Mutating a minibinder against major sperm protein

A phenylalanine on a strand of the target offered its broad, nonpolar ring to the binder, with a threonine and a histidine close by. The target was major sperm protein from Rhabditomorpha nematodes, and the binder was a 64-residue minibinder that met it with strands and a helix.

Target sequence: MLYDSEDHSLFLTPRVCYFSAAKGGASRHMMVNGSSQRMAIKIKCSNNEIFRVSPVYCMLEPGGSQRLQIVRDPGEAKTDKIVLLYRYTTLTNPRDVFTDLEGDDGMFPTHKKIIALVARDDIDFTLAPTTNLKSILKAYPQC

Starting binder: VKEDEIKIKIVRRIVDGITIYVVYGVSPKGNPYELLPFLSLKEYKKQEKKIRHVAYLYVKDQEQ

All structures and changes in binding described here were computed, and none was measured. Each step mutated the incumbent, meaning the best binder so far, and mutations were carried forward only when they improved on it.

Step 1 was L39F, in a binder loop where the leucine only grazed target Y3 and S5. The mutation was predicted to be harmful and was dropped. The model could not place the mutant with confidence, so no contacts explained the loss, though a rigid ring may have been hard to accommodate.

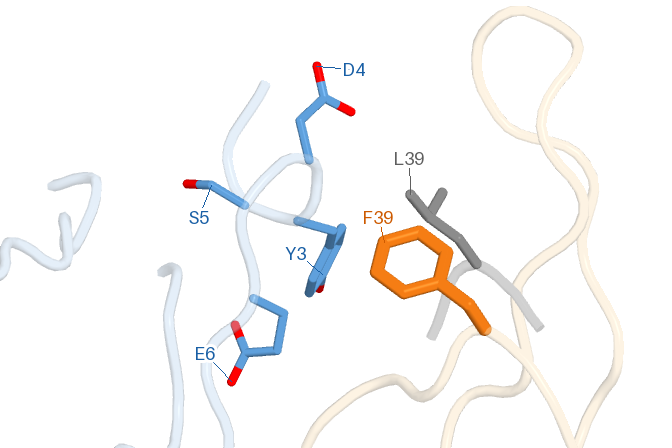
L39F is shown with the old side chain in gray, the new one in orange and target Y3, D4, S5 and E6 in blue. Each close-up shows one of several predicted models, with close polar atoms joined by dashes; a bond that most other predictions lack is treated as absent in the text.

Step 2, H53Y, changed a helix residue that had no steady contact with the target. Predicted affinity was about the same, and the incumbent stayed. The tyrosine lay against target V32 in a shifted pose. Contacts were gained and lost elsewhere, including the loss of a backbone hydrogen bond from binder E34 to target T13, and these changes may have cancelled out.

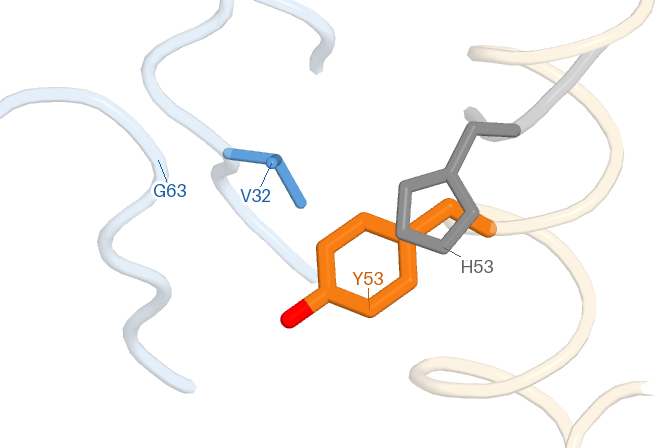
H53Y is shown beside target V32 and G63.

Step 3 tried K50E in the helix, where the lysine rested on target F11 and G34 and hydrogen-bonded to the G34 backbone. The calculation disfavored it, and no reliable pose emerged. Lysine offers a long hydrocarbon stem tipped with a hydrogen-bond donor, and glutamate, shorter and unable to donate, probably replaced neither feature.

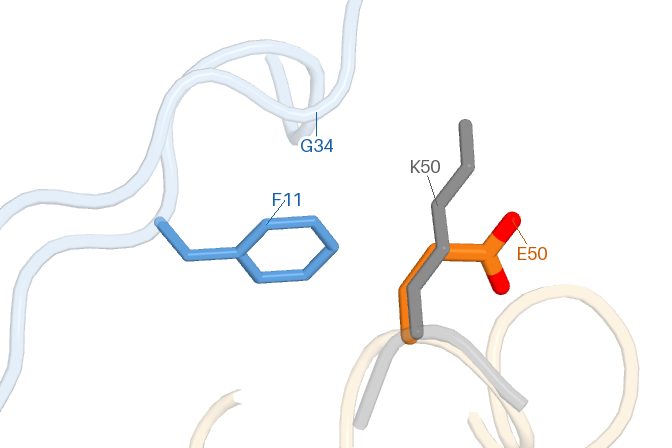
K50E is shown with target F11 and G34.

Step 4, L39M, returned to the loop leucine that brushed target Y3 and S5. This mutation was expected to enhance affinity, and the mutant became the incumbent. The methionine met target C143 as the pose shifted. Binder V15 and P37 gained contacts with target L133 and Y140, respectively, while binder Y24 left target I136 and binder P32 left L133. A flexible, unbranched chain may have fitted where leucine and phenylalanine did so less easily.

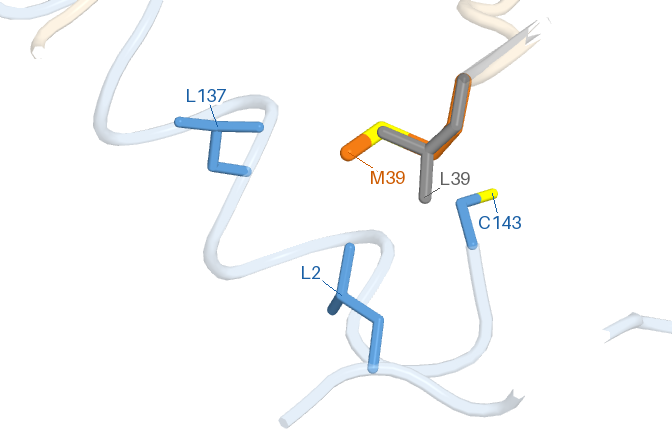
L39M is shown near target L2, L137 and C143, with the old binder laid onto the new pose.

Step 5 combined R13K+L35Y. The arginine, on the binder's first strand, lightly touched target L133, and the leucine, on its third strand, made a backbone hydrogen bond to target T13. By the model, the mutant was far less likely to bind, and it was discarded. It had no dependable pose, and the blame could not be divided between the mutations.

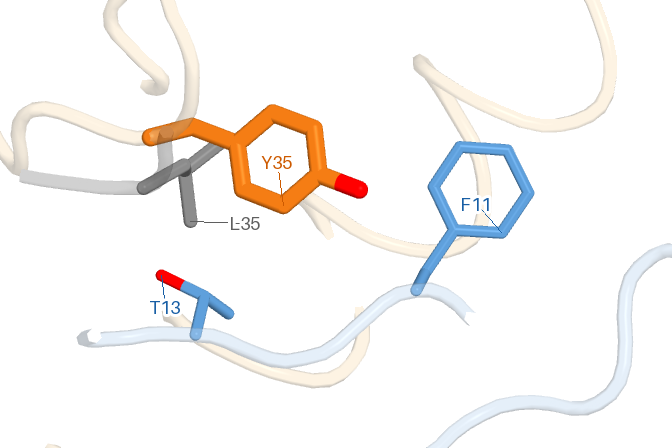
L35Y is shown with target F11 and T13.

Step 6 made L36F+F38V on the third strand. In the incumbent, L36 skimmed target T13 and Y140, while F38 lay against target H8. Predicted affinity was much higher, and both mutations were kept. The new F36 nestled against target H8, F11, T13 and R15, V38 hardly reached H8, and binder I51 gained contact with F11. The ring at position 36 plausibly covered this patch better than leucine, perhaps with room freed by the valine, but neither mutation was tested alone.

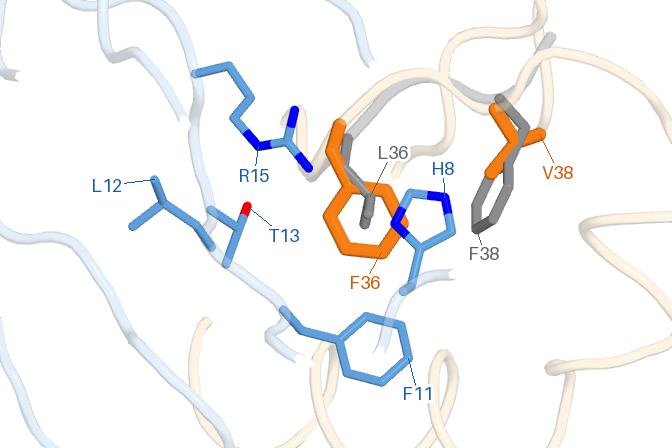
L36F+F38V is shown among target H8, F11, L12, T13 and R15, with the old binder laid onto the new pose.

Step 7, K50T, replaced the lysine that lay along target F11 and bonded to the backbone of target G34. It was expected to reduce affinity and was not kept. Threonine still touched F11 but lost G34 altogether, and binder F36 parted from target R15. Contact with the ring alone was apparently a poor substitute for the lysine's reach.

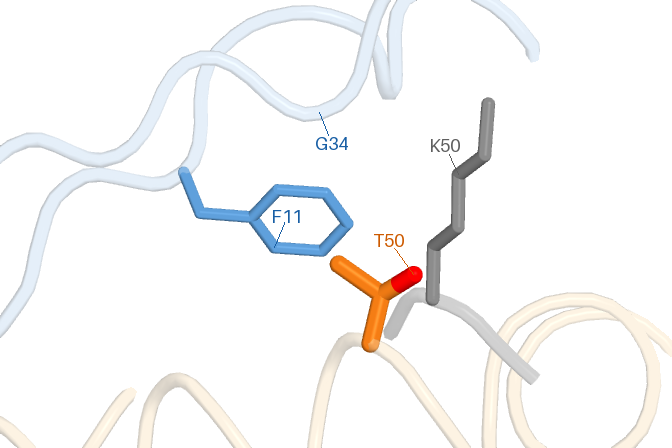
K50T is shown beside target F11 and G34.

Step 8 tried K50T+I51V, changing the same lysine along with its neighbor, which also leaned on target F11. The pair was disfavored by the calculation. The bond to target G34 was again missing, and the smaller valine scarcely met F11. Trimming the neighbor evidently did not make up for shortening the lysine.

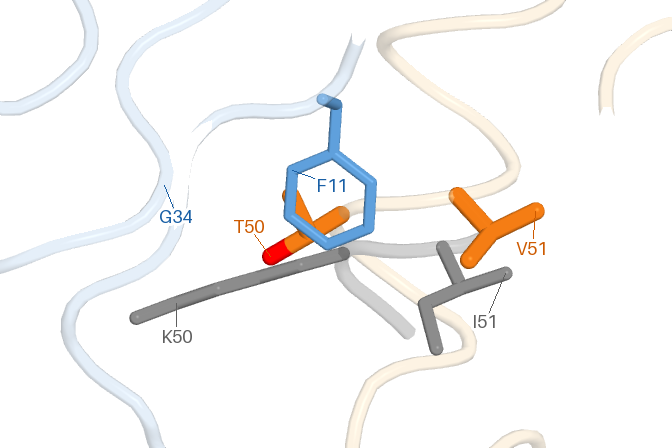
K50T+I51V is shown with target F11 and G34.

Step 9 was P32T+Q47W. The proline, on the third strand, had no lasting target contact, and the glutamine, in the helix, rested on target F11. Together the mutations were predicted to be harmless but no help, so the incumbent stood. Binder T32 found no partner, while W47 settled against target H8. That gain may have been offset as binder F36 lost target T13 and binder I51 lost F11.

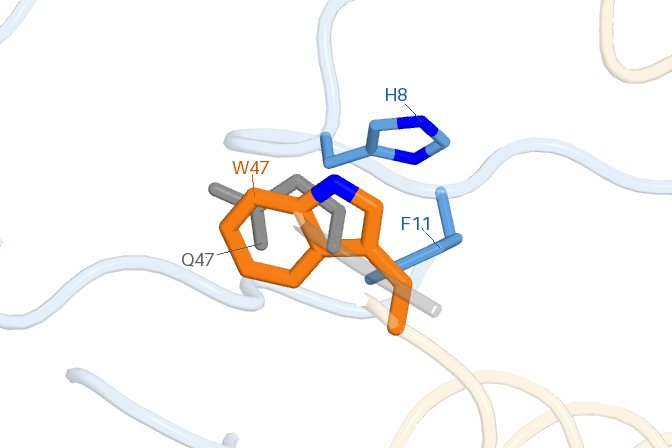
Q47W is shown near target H8 and F11.

Step 10, L35Q, altered a leucine that both pressed against target T13 and made a backbone hydrogen bond to it. Predicted affinity was far lower, and the leucine stayed. Yet in a shifted pose the glutamine kept both interactions, added a hydrogen bond to T13 and paired its backbone with that of target R15. The contacts did not explain the result. One possibility is that stripping water from the polar amide cost more than the new bonds repaid.

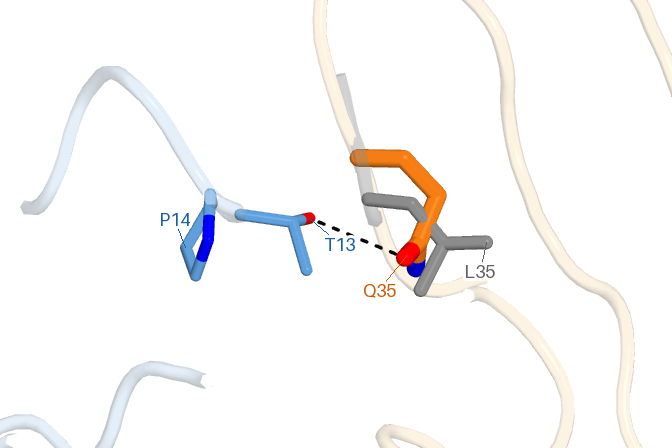
L35Q is shown with target T13 and P14.

Step 11 placed H53R at the helix position that lacked a steady partner. The calculation was indifferent, and the histidine was retained. The pose shifted, and the arginine hydrogen-bonded to the backbone of target G63. Such a bond may be worth little when it competes with water and pins down a flexible side chain.

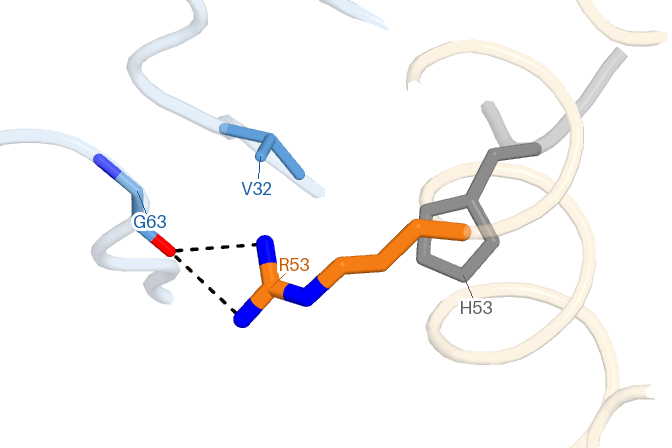
H53R is shown beside target V32 and G63.

Step 12, E34I, changed a third-strand glutamate in glancing contact with target T13, P14, T131 and Y140. Affinity was expected to stay much the same, and the incumbent held. Isoleucine only brushed T13 and P14, although binder L57 gained contact with target V32. Neither side chain seemed engaged enough for its chemistry to matter.

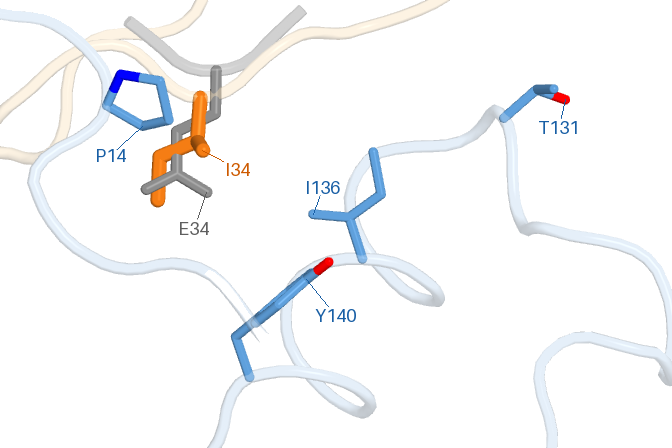
E34I is shown among target P14, T131, I136 and Y140.

Step 13 introduced R13W+P32F. The arginine grazed target L133 and I136, and the proline had no stable contact. The pair was predicted to be neutral and was set aside. Tryptophan lay on L133, the new phenylalanine found no steady partner, and binder F36 lost target R15. The extra aromatic bulk appeared to trade one contact for another.

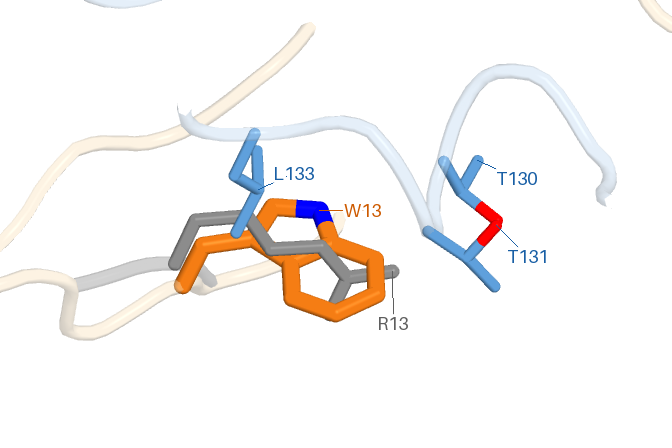
R13W is shown near target T130, T131 and L133, with the old binder laid onto the new pose.

Step 14 tested P32K at the same unengaged proline. Predicted affinity hardly moved, and the incumbent remained. Lysine made no consistent contact either, which probably explained why polar, aromatic and charged residues had all been tolerated here.

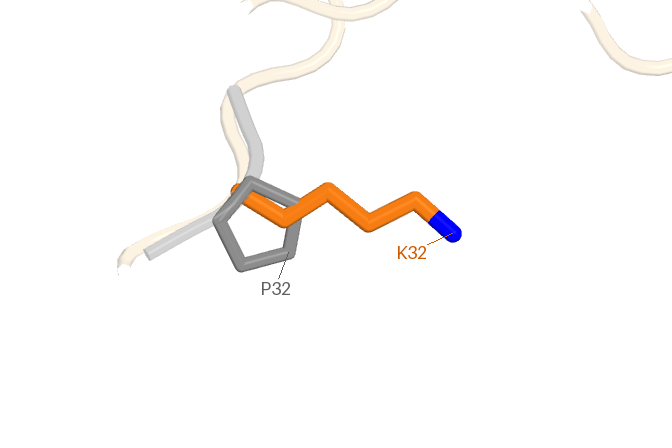
P32K is shown with the old binder laid onto the new pose and no target residue close enough to draw.

Step 15 joined L35H+K50Y, replacing the leucine on target T13 and the lysine spanning target F11 and G34. The calculation strongly disfavored the pair, which yielded no trustworthy pose. The two effects could not be separated, but the result agreed with the earlier single mutations at both positions.

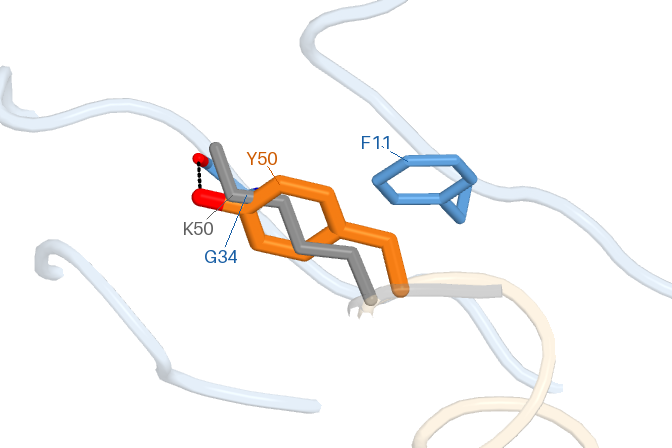
K50Y is shown with target F11 and G34.

Step 16 was D61E, near the end of the helix. The aspartate formed salt bridges with target R28 and R67, made a backbone hydrogen bond to R28 and lay against target M30. The mutation was expected to reduce affinity greatly and was rejected. Glutamate kept M30 and R67 but lost both links to R28. Binder Q62 also lost its bond to the R28 backbone, and binder Y58 left M30. Since the charge was unchanged, the extra methylene probably upset the spacing of this network.

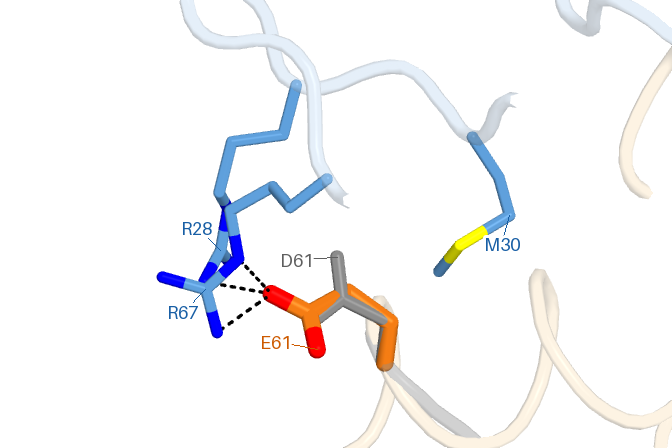
D61E is shown among target R28, M30 and R67.

Step 17 made P37F+Q47N. The proline, on the third strand, only just reached target R15, and the glutamine sat against target F11. The pair was predicted to be helpful and entered the incumbent. In a shifted pose, F37 spread across target M1, Y3, D4 and S5 and formed a backbone-to-backbone hydrogen bond with target E6, while N47 touched and hydrogen-bonded to target H8. Binder V15 and I20 also met M1, though binder F36 gave up target T13 and R15, and binder L35 no longer pressed on T13. Replacing proline frees a backbone NH, and a ring adds contact surface. Both may have helped engage the target's amino terminus, but the share owed to each mutation was unknown.

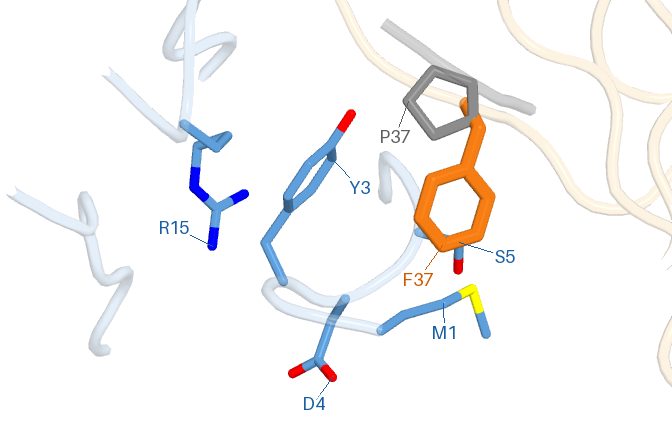
P37F is shown with target M1, Y3, D4, S5 and R15.

Step 18, Y58T, changed a helix tyrosine that lay across target T13, P14 and M30. The model made this mutant much less likely to bind, and the tyrosine stayed. No pose could be assigned with confidence. Threonine retains a hydroxyl but is much smaller, so the ring's coverage of this largely nonpolar patch was probably what mattered.

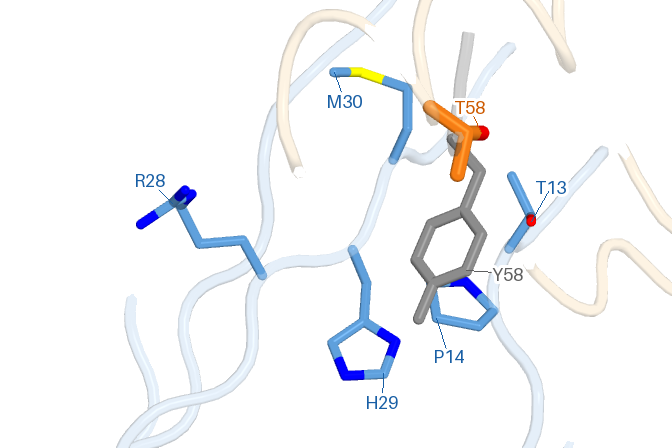
Y58T is shown near target T13, P14, R28, H29 and M30.

The best design overall was the incumbent from step 17, carrying L36F+P37F+F38V+L39M+Q47N. Its predicted affinity was far higher than that of the starting binder, and its interface was modelled with confidence.

Final binder: VKEDEIKIKIVRRIVDGITIYVVYGVSPKGNPYELFFVMSLKEYKKNEKKIRHVAYLYVKDQEQ

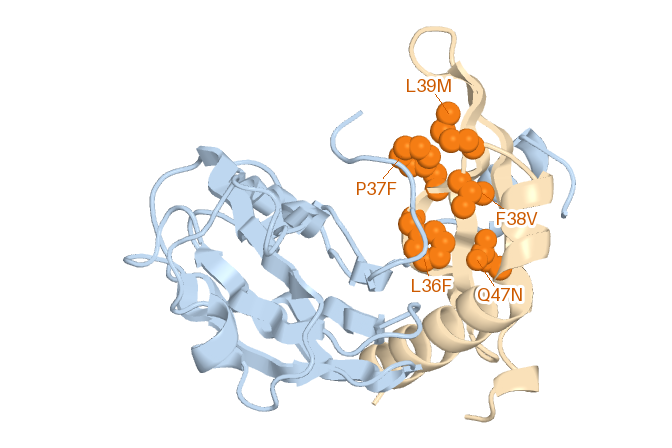
The whole final complex is shown with the target in pale blue, the binder in pale orange and the side chains that differ from the start as orange spheres.

On the binder's helix, the predictions favored keeping a lysine at 50 to span target F11 and the G34 backbone, a tyrosine at 58 to cover target T13, P14 and M30, and a short aspartate at 61 to bridge target R28 and R67. Binder V54, against target F11 and V32, also belonged to the final interface, as did binder K9 and V11, against target L137 and I136, but none of these was varied.

On the third strand and its following loop, the predictions favored leucine at 35 beside target T13 and a flexible methionine at 39, which ended up against target S5. They also favored phenylalanine at 36 against target F11, introduced with a small valine at 38, and phenylalanine at 37 along the target's amino terminus, introduced with an asparagine at 47 that bonded to target H8.

The mutations tried at binder positions 32, 34 and 53 made little computed difference. The changes to avoid, by the model, were shortening or reversing the charge of K50, shrinking Y58, lengthening D61, putting a ring at 39, and giving position 35 a more polar side chain, even one that added hydrogen bonds.